Interviewer: What chemical problem does this site pose?

Designer: The target is a DUF1667 domain-containing protein from Thomasclavelia ramosa. The site spans a helix and neighbouring loops, mixing greasy side chains with charged and polar ones. A binder has to cover the former without stranding the latter. Every structure and binding effect here comes from computation, and none from laboratory measurement.

Interviewer: The target sequence is: MNDMEVIKLTCINCPLGCALEVRYIDEEYVVTGNRCIRGKKYALAEISNPTRILTTTIRVKNSPYMLSVKSNGGIAKDKIFECIQILKEIEVQAPISMNEIIVANILDSGIDIVATKSIGGDELYG

The starting binder, a nanobody, is: DVQLVESGGGLVQPGGSLRLSCAASESISNIIQVAWYRQGPGEQRELVAVIYSSGVIYYADSVKGRFTISRDNAKNMVYLLMSNLRPEDTAVYYCNRGSKSPWGQGTQVTVSS

Predicted complex (target, then binder):
């Protein structure tokens, strides 16, 4: 009786953009409309805990270079924009090592923002 | 090694105010974030407020409009001004650079009539 709810998604894993439907039947989620296994995996992850890896750049004090960063895990999809707004306002100081934690536990997510490259102290203006 | 030391806790009546202090062992102008967390009896530690080096501030929904976080770079201090306190604000309060840094001893805030 409760299997009438249908969640509709568009698969983002390939150019086909399959129209996916997710139903709750017999105590499990059933995905239809996928043309490959990646569409099924995408749909199941999306309905249970939609997360994304965040990647962006951060300003470096007294430097012409930006620091590339990423999240070290999935951040809730509805928090991504807020995380980016925080990161756009931050300025870091060299030297910075690859994999260094730049922002710990962003928005109490349990997820850190880490450097994806190094910037030495000799890469500054002047 | 930056060390953060909490102080300013105490016993306060509901509706009262209290200002917590977080003293840093070195310049906070080089610290990306300083956050206040709290842990109530039998509860997990939760984020209360964060101030970033840019001056951007985040508050947990449970304290918005009642708590104010601020920093004084000249004194190497971060403050949490708590107003209109409620019994549910009773907790040990910690300041930290994020949950991955060592925790201090914290400062107890008790809101009780």

Numbering runs sequentially along each chain, and the baseline is the best design so far. Binder I32, in CDR1, rests against target I90. What does I32V do to binding?

Designer: Predicted binding becomes much stronger, so this variant becomes the baseline. Valine keeps the I90 contact with one carbon fewer. It may fit more comfortably, though the contacts alone don't explain so large a gain.

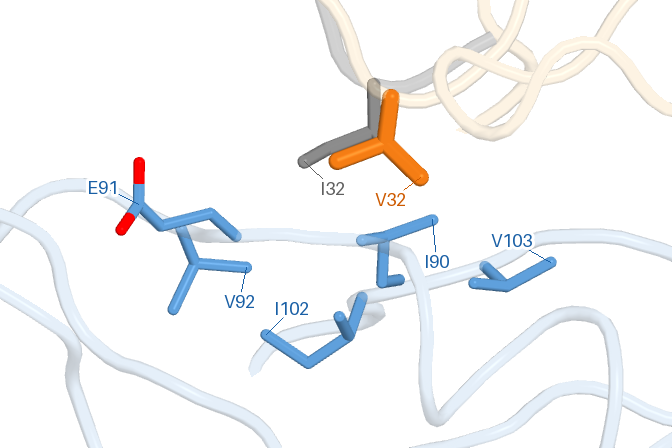
I32V near target I90, I102 and V103, with the old side chain gray, the new one orange and target residues blue. Dashes in these pictures mark polar contacts in a single prediction; the text goes by what most predictions agree on, which may be fewer bonds.

Interviewer: Binder V56, in CDR2, touches target I86. Does V56I favour or disfavour binding?

Designer: The prediction favours it, and we carry it forward. Isoleucine keeps I86 and also reaches target Q85, so the extra carbon probably covers more of the helix.

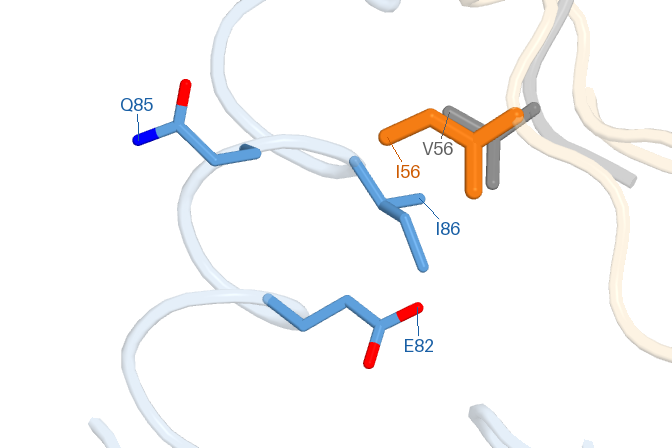
V56I beside target E82, Q85 and I86.

Interviewer: Binder Y58, also in CDR2, lies against target L107 and D108. Is the Y58F variant a stronger binder than the baseline?

Designer: No, it is predicted to be far weaker. Phenylalanine keeps both neighbours, while binder S54 loses touch with target I86. The missing hydroxyl may suit the acidic D108, although no hydrogen bond between them appears in the model.

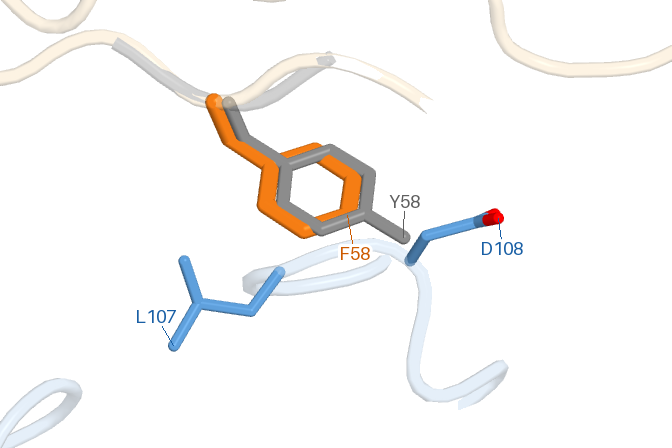
Y58F beside target L107 and D108.

Interviewer: Binder I56 covers target Q85 and I86. Would I56F bind better or worse?

Designer: Worse, by prediction. The ring keeps I86 but gives up Q85, and binder S54 loses I86. A new hydrogen bond from binder Y37 to target N105 doesn't compensate. A branched chain seems to fit this helix better than a flat ring.

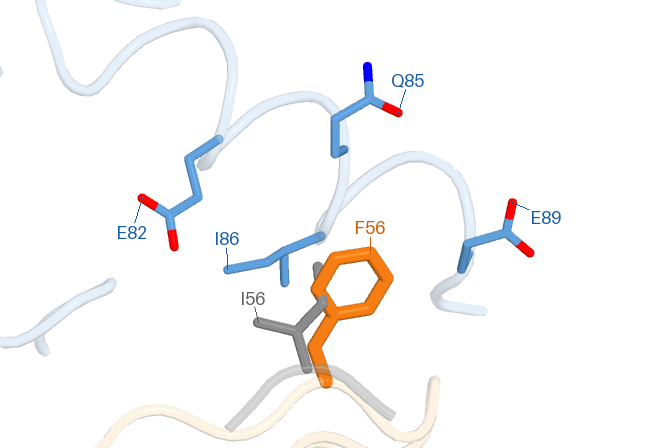
I56F near target Q85, I86 and E89.

Interviewer: Binder I56 meets target Q85 and I86, binder Y58 meets target L107 and D108, and K100 in CDR3 grazes target I101. What follows from I56Y/Y58N/K100S?

Designer: Modelled binding becomes much weaker. Y56 retains only I86, N58 only L107, and S100 still grazes I101. Binder S54 also loses I86. Thinner packing is a plausible cause, but no single mutation can be blamed.

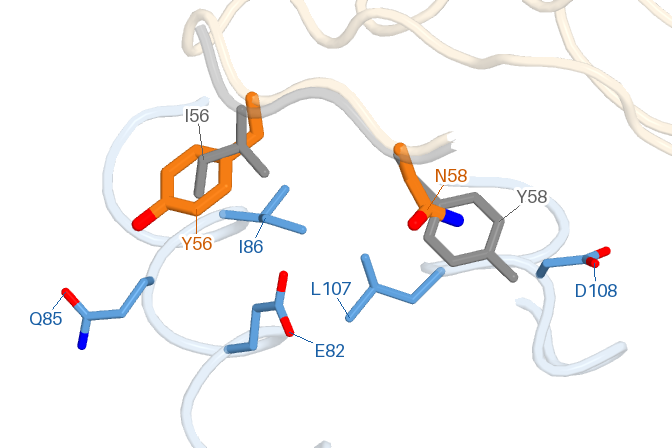
I56Y/Y58N near target Q85, I86, L107 and D108.

Interviewer: Binder S54, in CDR2, sits against target I86 and E89. How do you judge S54Y?

Designer: It strongly disfavours predicted binding. The variant has no reliable docked arrangement, so its contacts are unknown. Tyrosine may be too bulky this close to the helix.

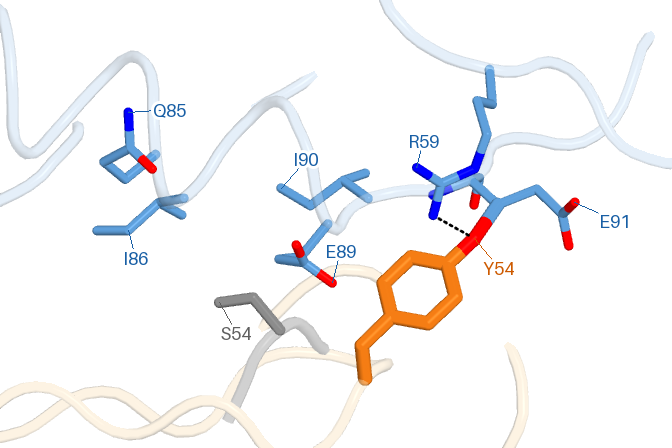
S54Y near target I86, E89 and I90.

Interviewer: Binder Q33, in CDR1, touches target V103 and A104 and hydrogen-bonds to the A104 backbone. Does Q33K make a stronger binder?

Designer: No, a far weaker one is expected, and its placement is uncertain. Glutamine's neutral amide can both donate and accept hydrogen bonds. Lysine only donates, and would probably bring a poorly compensated charge against the loop.

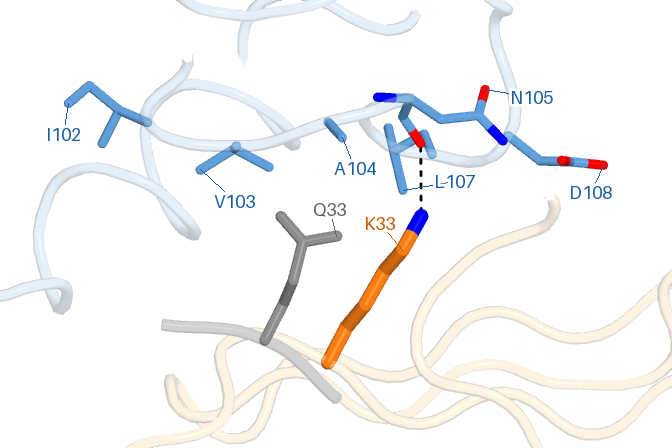
Q33K near target V103, A104 and N105.

Interviewer: Binder Y52, in CDR2, contacts target I86 and V103 and hydrogen-bonds to the backbone of target L107. Is Y52H better or worse?

Designer: Far worse in the prediction, with no trustworthy binding geometry. Histidine is shorter and more polar, so it probably cannot both cover those hydrophobic residues and reach the backbone.

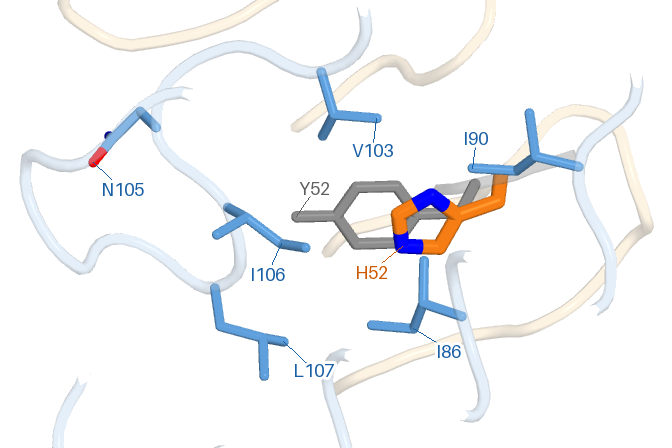
Y52H near target I86, V103 and L107.

Interviewer: Binder S99, in CDR3, only brushes target I101 and A104. What consequence does S99T have?

Designer: Essentially none for predicted binding, so serine stays. Threonine settles against I101 and no longer brushes A104. A little extra packing at this edge seems to be worth little.

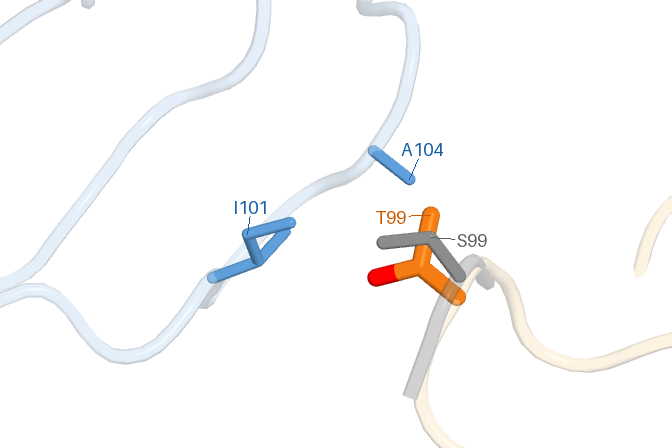
S99T beside target I101 and A104.

Interviewer: Back to binder Y52, with its contacts to target I86, V103 and the L107 backbone. Does Y52L help or hinder?

Designer: It greatly hinders computed binding, and no dependable complex emerges. Leucine is hydrophobic, but has neither the ring nor the hydroxyl. Greasiness alone appears insufficient.

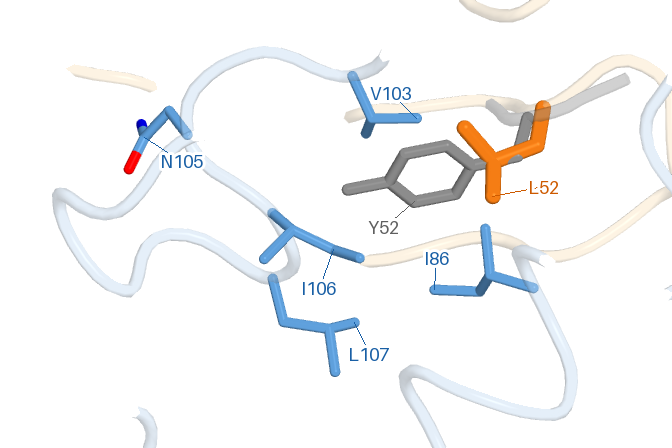
Y52L laid onto the earlier design's pose, near target I86, V103 and L107.

Interviewer: Binder S53, in CDR2, makes glancing contact with target I90. Is S53T stronger than the baseline?

Designer: No, it is predicted to be weaker. Threonine skims target E89 and I90, while binder Y52 loses target V103 and binder S54 loses target I86. The added methyl may nudge its neighbours out of place.

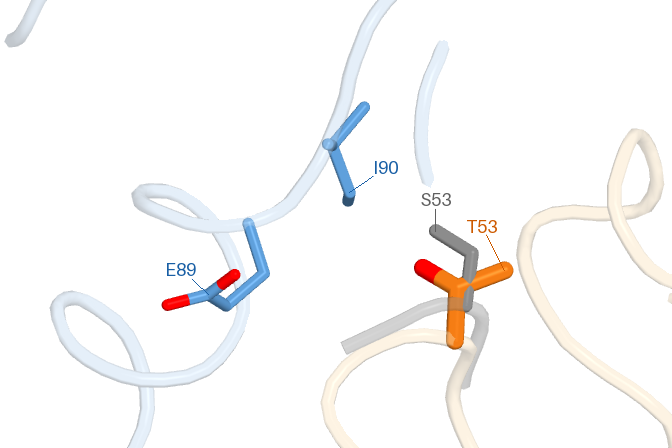
S53T beside target E89 and I90.

Interviewer: Would Y52M bind better or worse, replacing the tyrosine that bridges target I86, V103 and L107?

Designer: Much worse, as modelled, again without a credible placement. Methionine is flexible but cannot reproduce the hydroxyl's hydrogen bond. Together, the replacements at this position suggest that tyrosine's shape and polar tip are needed in combination.

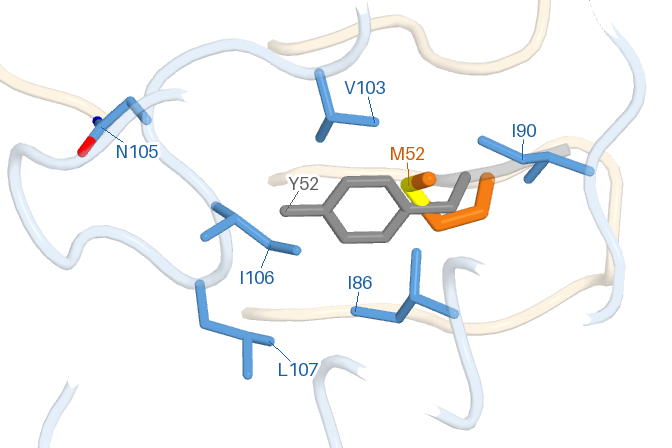
Y52M laid onto the earlier design's pose, near target I86, V103 and L107.

Interviewer: Binder S54 touches target I86 and the acidic E89. What happens with S54R?

Designer: Predicted binding becomes weaker. Arginine keeps E89 but loses I86 and comes close to target R59, another positive charge. Binder I56 trades target Q85 for E89, and binder Y37 gains a hydrogen bond to target N105. Repulsion and bulk probably outweigh any attraction to E89.

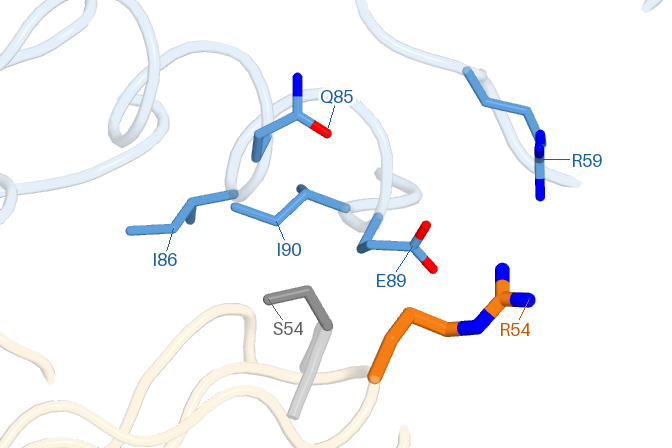
S54R near target R59, I86 and E89.

Interviewer: Binder V32 rests on target I90. Is V32S favourable or unfavourable?

Designer: Strongly unfavourable, the prediction says. Serine still touches I90 and even adds a hydrogen bond to the backbone of target I102. That presumably fails to repay the loss of hydrophobic surface and the cost of taking a hydroxyl out of water.

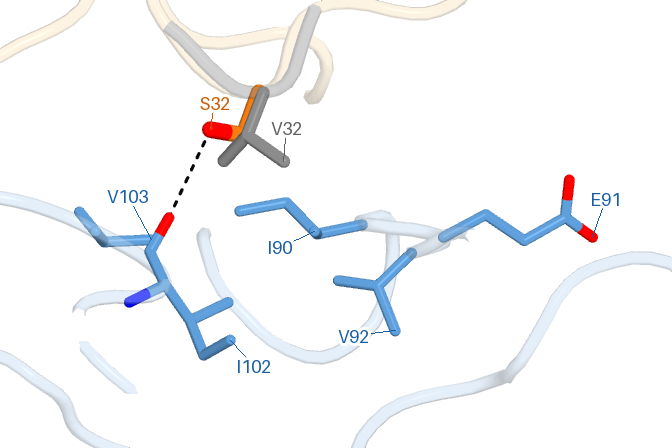
V32S near target I90, I102 and V103.

Interviewer: Binder N30, in CDR1, hydrogen-bonds to target K61. Binder S54 contacts target I86 and E89, and G98 in CDR3 grazes target A104. Is N30V/S54T/G98F a stronger binder?

Designer: No, it is computed to be far weaker. V30 loses the K61 bond and merely brushes target Q93. T54 keeps serine's partners, and F98 only skims target I101 and A104. The lost bond or the added bulk could be responsible, but this variant cannot separate them.

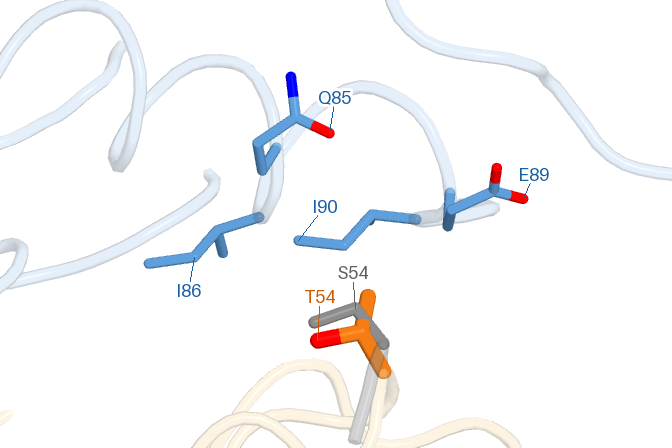
S54T near target I86, E89 and I90.

Interviewer: Binder Y58 lies on target L107 and D108. Would Y58H do better or worse?

Designer: Neither; predicted binding is about the same, so tyrosine stays. Histidine keeps L107 but loses D108. Binder Y37 gains a hydrogen bond to target N105, and binder S54 loses target I86. Since phenylalanine fares so poorly, a ring with a polar group may be what counts, though the contacts don't establish that.

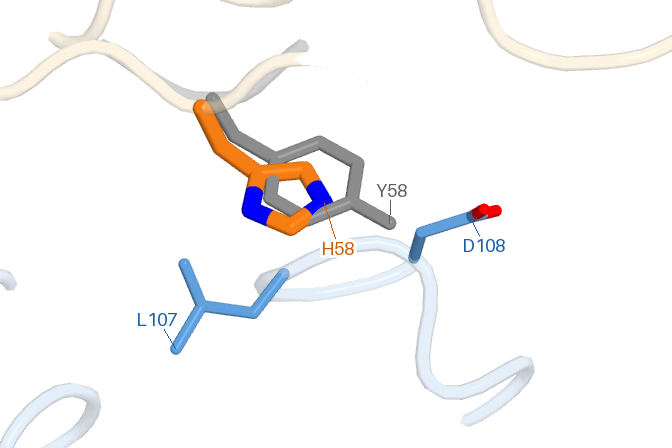
Y58H beside target L107 and D108.

Interviewer: Binder S29, in CDR1, has no lasting target contact. Binder S54 touches target I86 and E89, and binder S99 brushes target I101 and A104. What does S29D/S54G/S99N do?

Designer: Predicted binding becomes stronger, and the variant becomes the baseline. D29 makes no stable contact either, G54 only grazes E89, and N99 only grazes A104. These lighter contacts don't explain the gain. Glycine might let CDR2 relax, but none of the mutations can be credited individually.

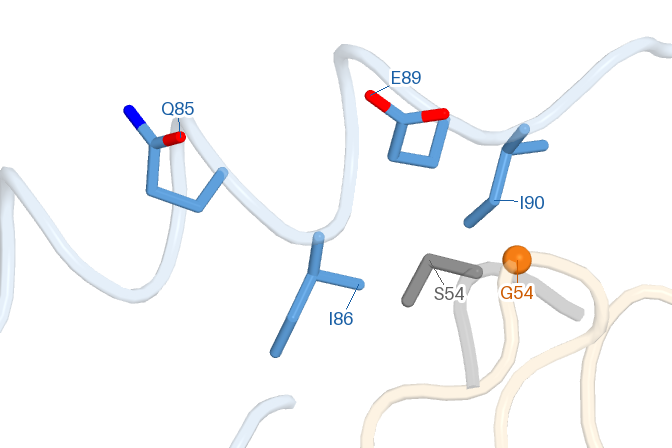
S54G near target I86, E89 and I90.

Interviewer: Which design is best overall?

Designer: That last one, carrying S29D/I32V/S54G/V56I/S99N. Its interface is modelled with confidence, and it is predicted to bind far better than the start. Its sequence is: DVQLVESGGGLVQPGGSLRLSCAASESIDNIVQVAWYRQGPGEQRELVAVIYSGGIIYYADSVKGRFTISRDNAKNMVYLLMSNLRPEDTAVYYCNRGNKSPWGQGTQVTVSS

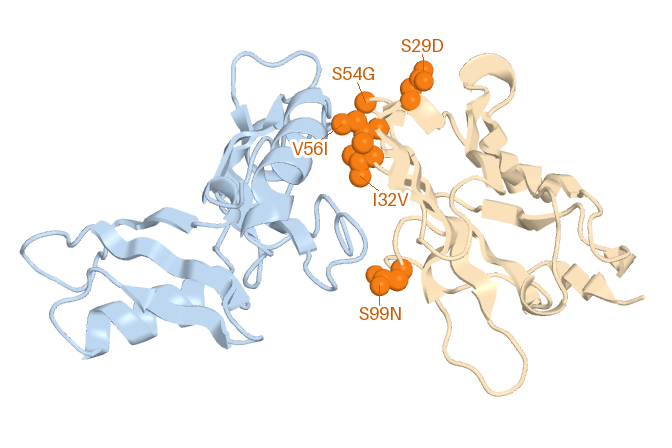
The final complex, with the target pale blue, the binder pale orange and side chains that differ from the start as orange spheres.

Interviewer: What does this target want from a binder?

Designer: The predictions favour well-fitted hydrophobic contacts alongside hydrogen bonds to the target's loop backbone. Binder Y52 supplies both, covering target I86 and V103 while bonding to L107, and binder Q33 bonds to target A104. Binder position 32 prefers a compact hydrophobic valine against target I90, and position 56 an isoleucine across target Q85 and I86. Position 58 does best with tyrosine or histidine over target L107.

Around that core, the final model has binder N30 bonding to target K61 and binder K100 resting on target I101. From the binder's framework, Y37 bonds to target N105 and L47 lies against target D108, though neither is varied here.

The predictions favour keeping binder positions 53 and 54 small. They go against replacing Y52, and against serine at 32, lysine at 33, phenylalanine at 56 or 58, and a positive charge near target R59. An added hydrogen bond does not by itself bring better predicted binding, particularly when it comes at the expense of hydrophobic fit.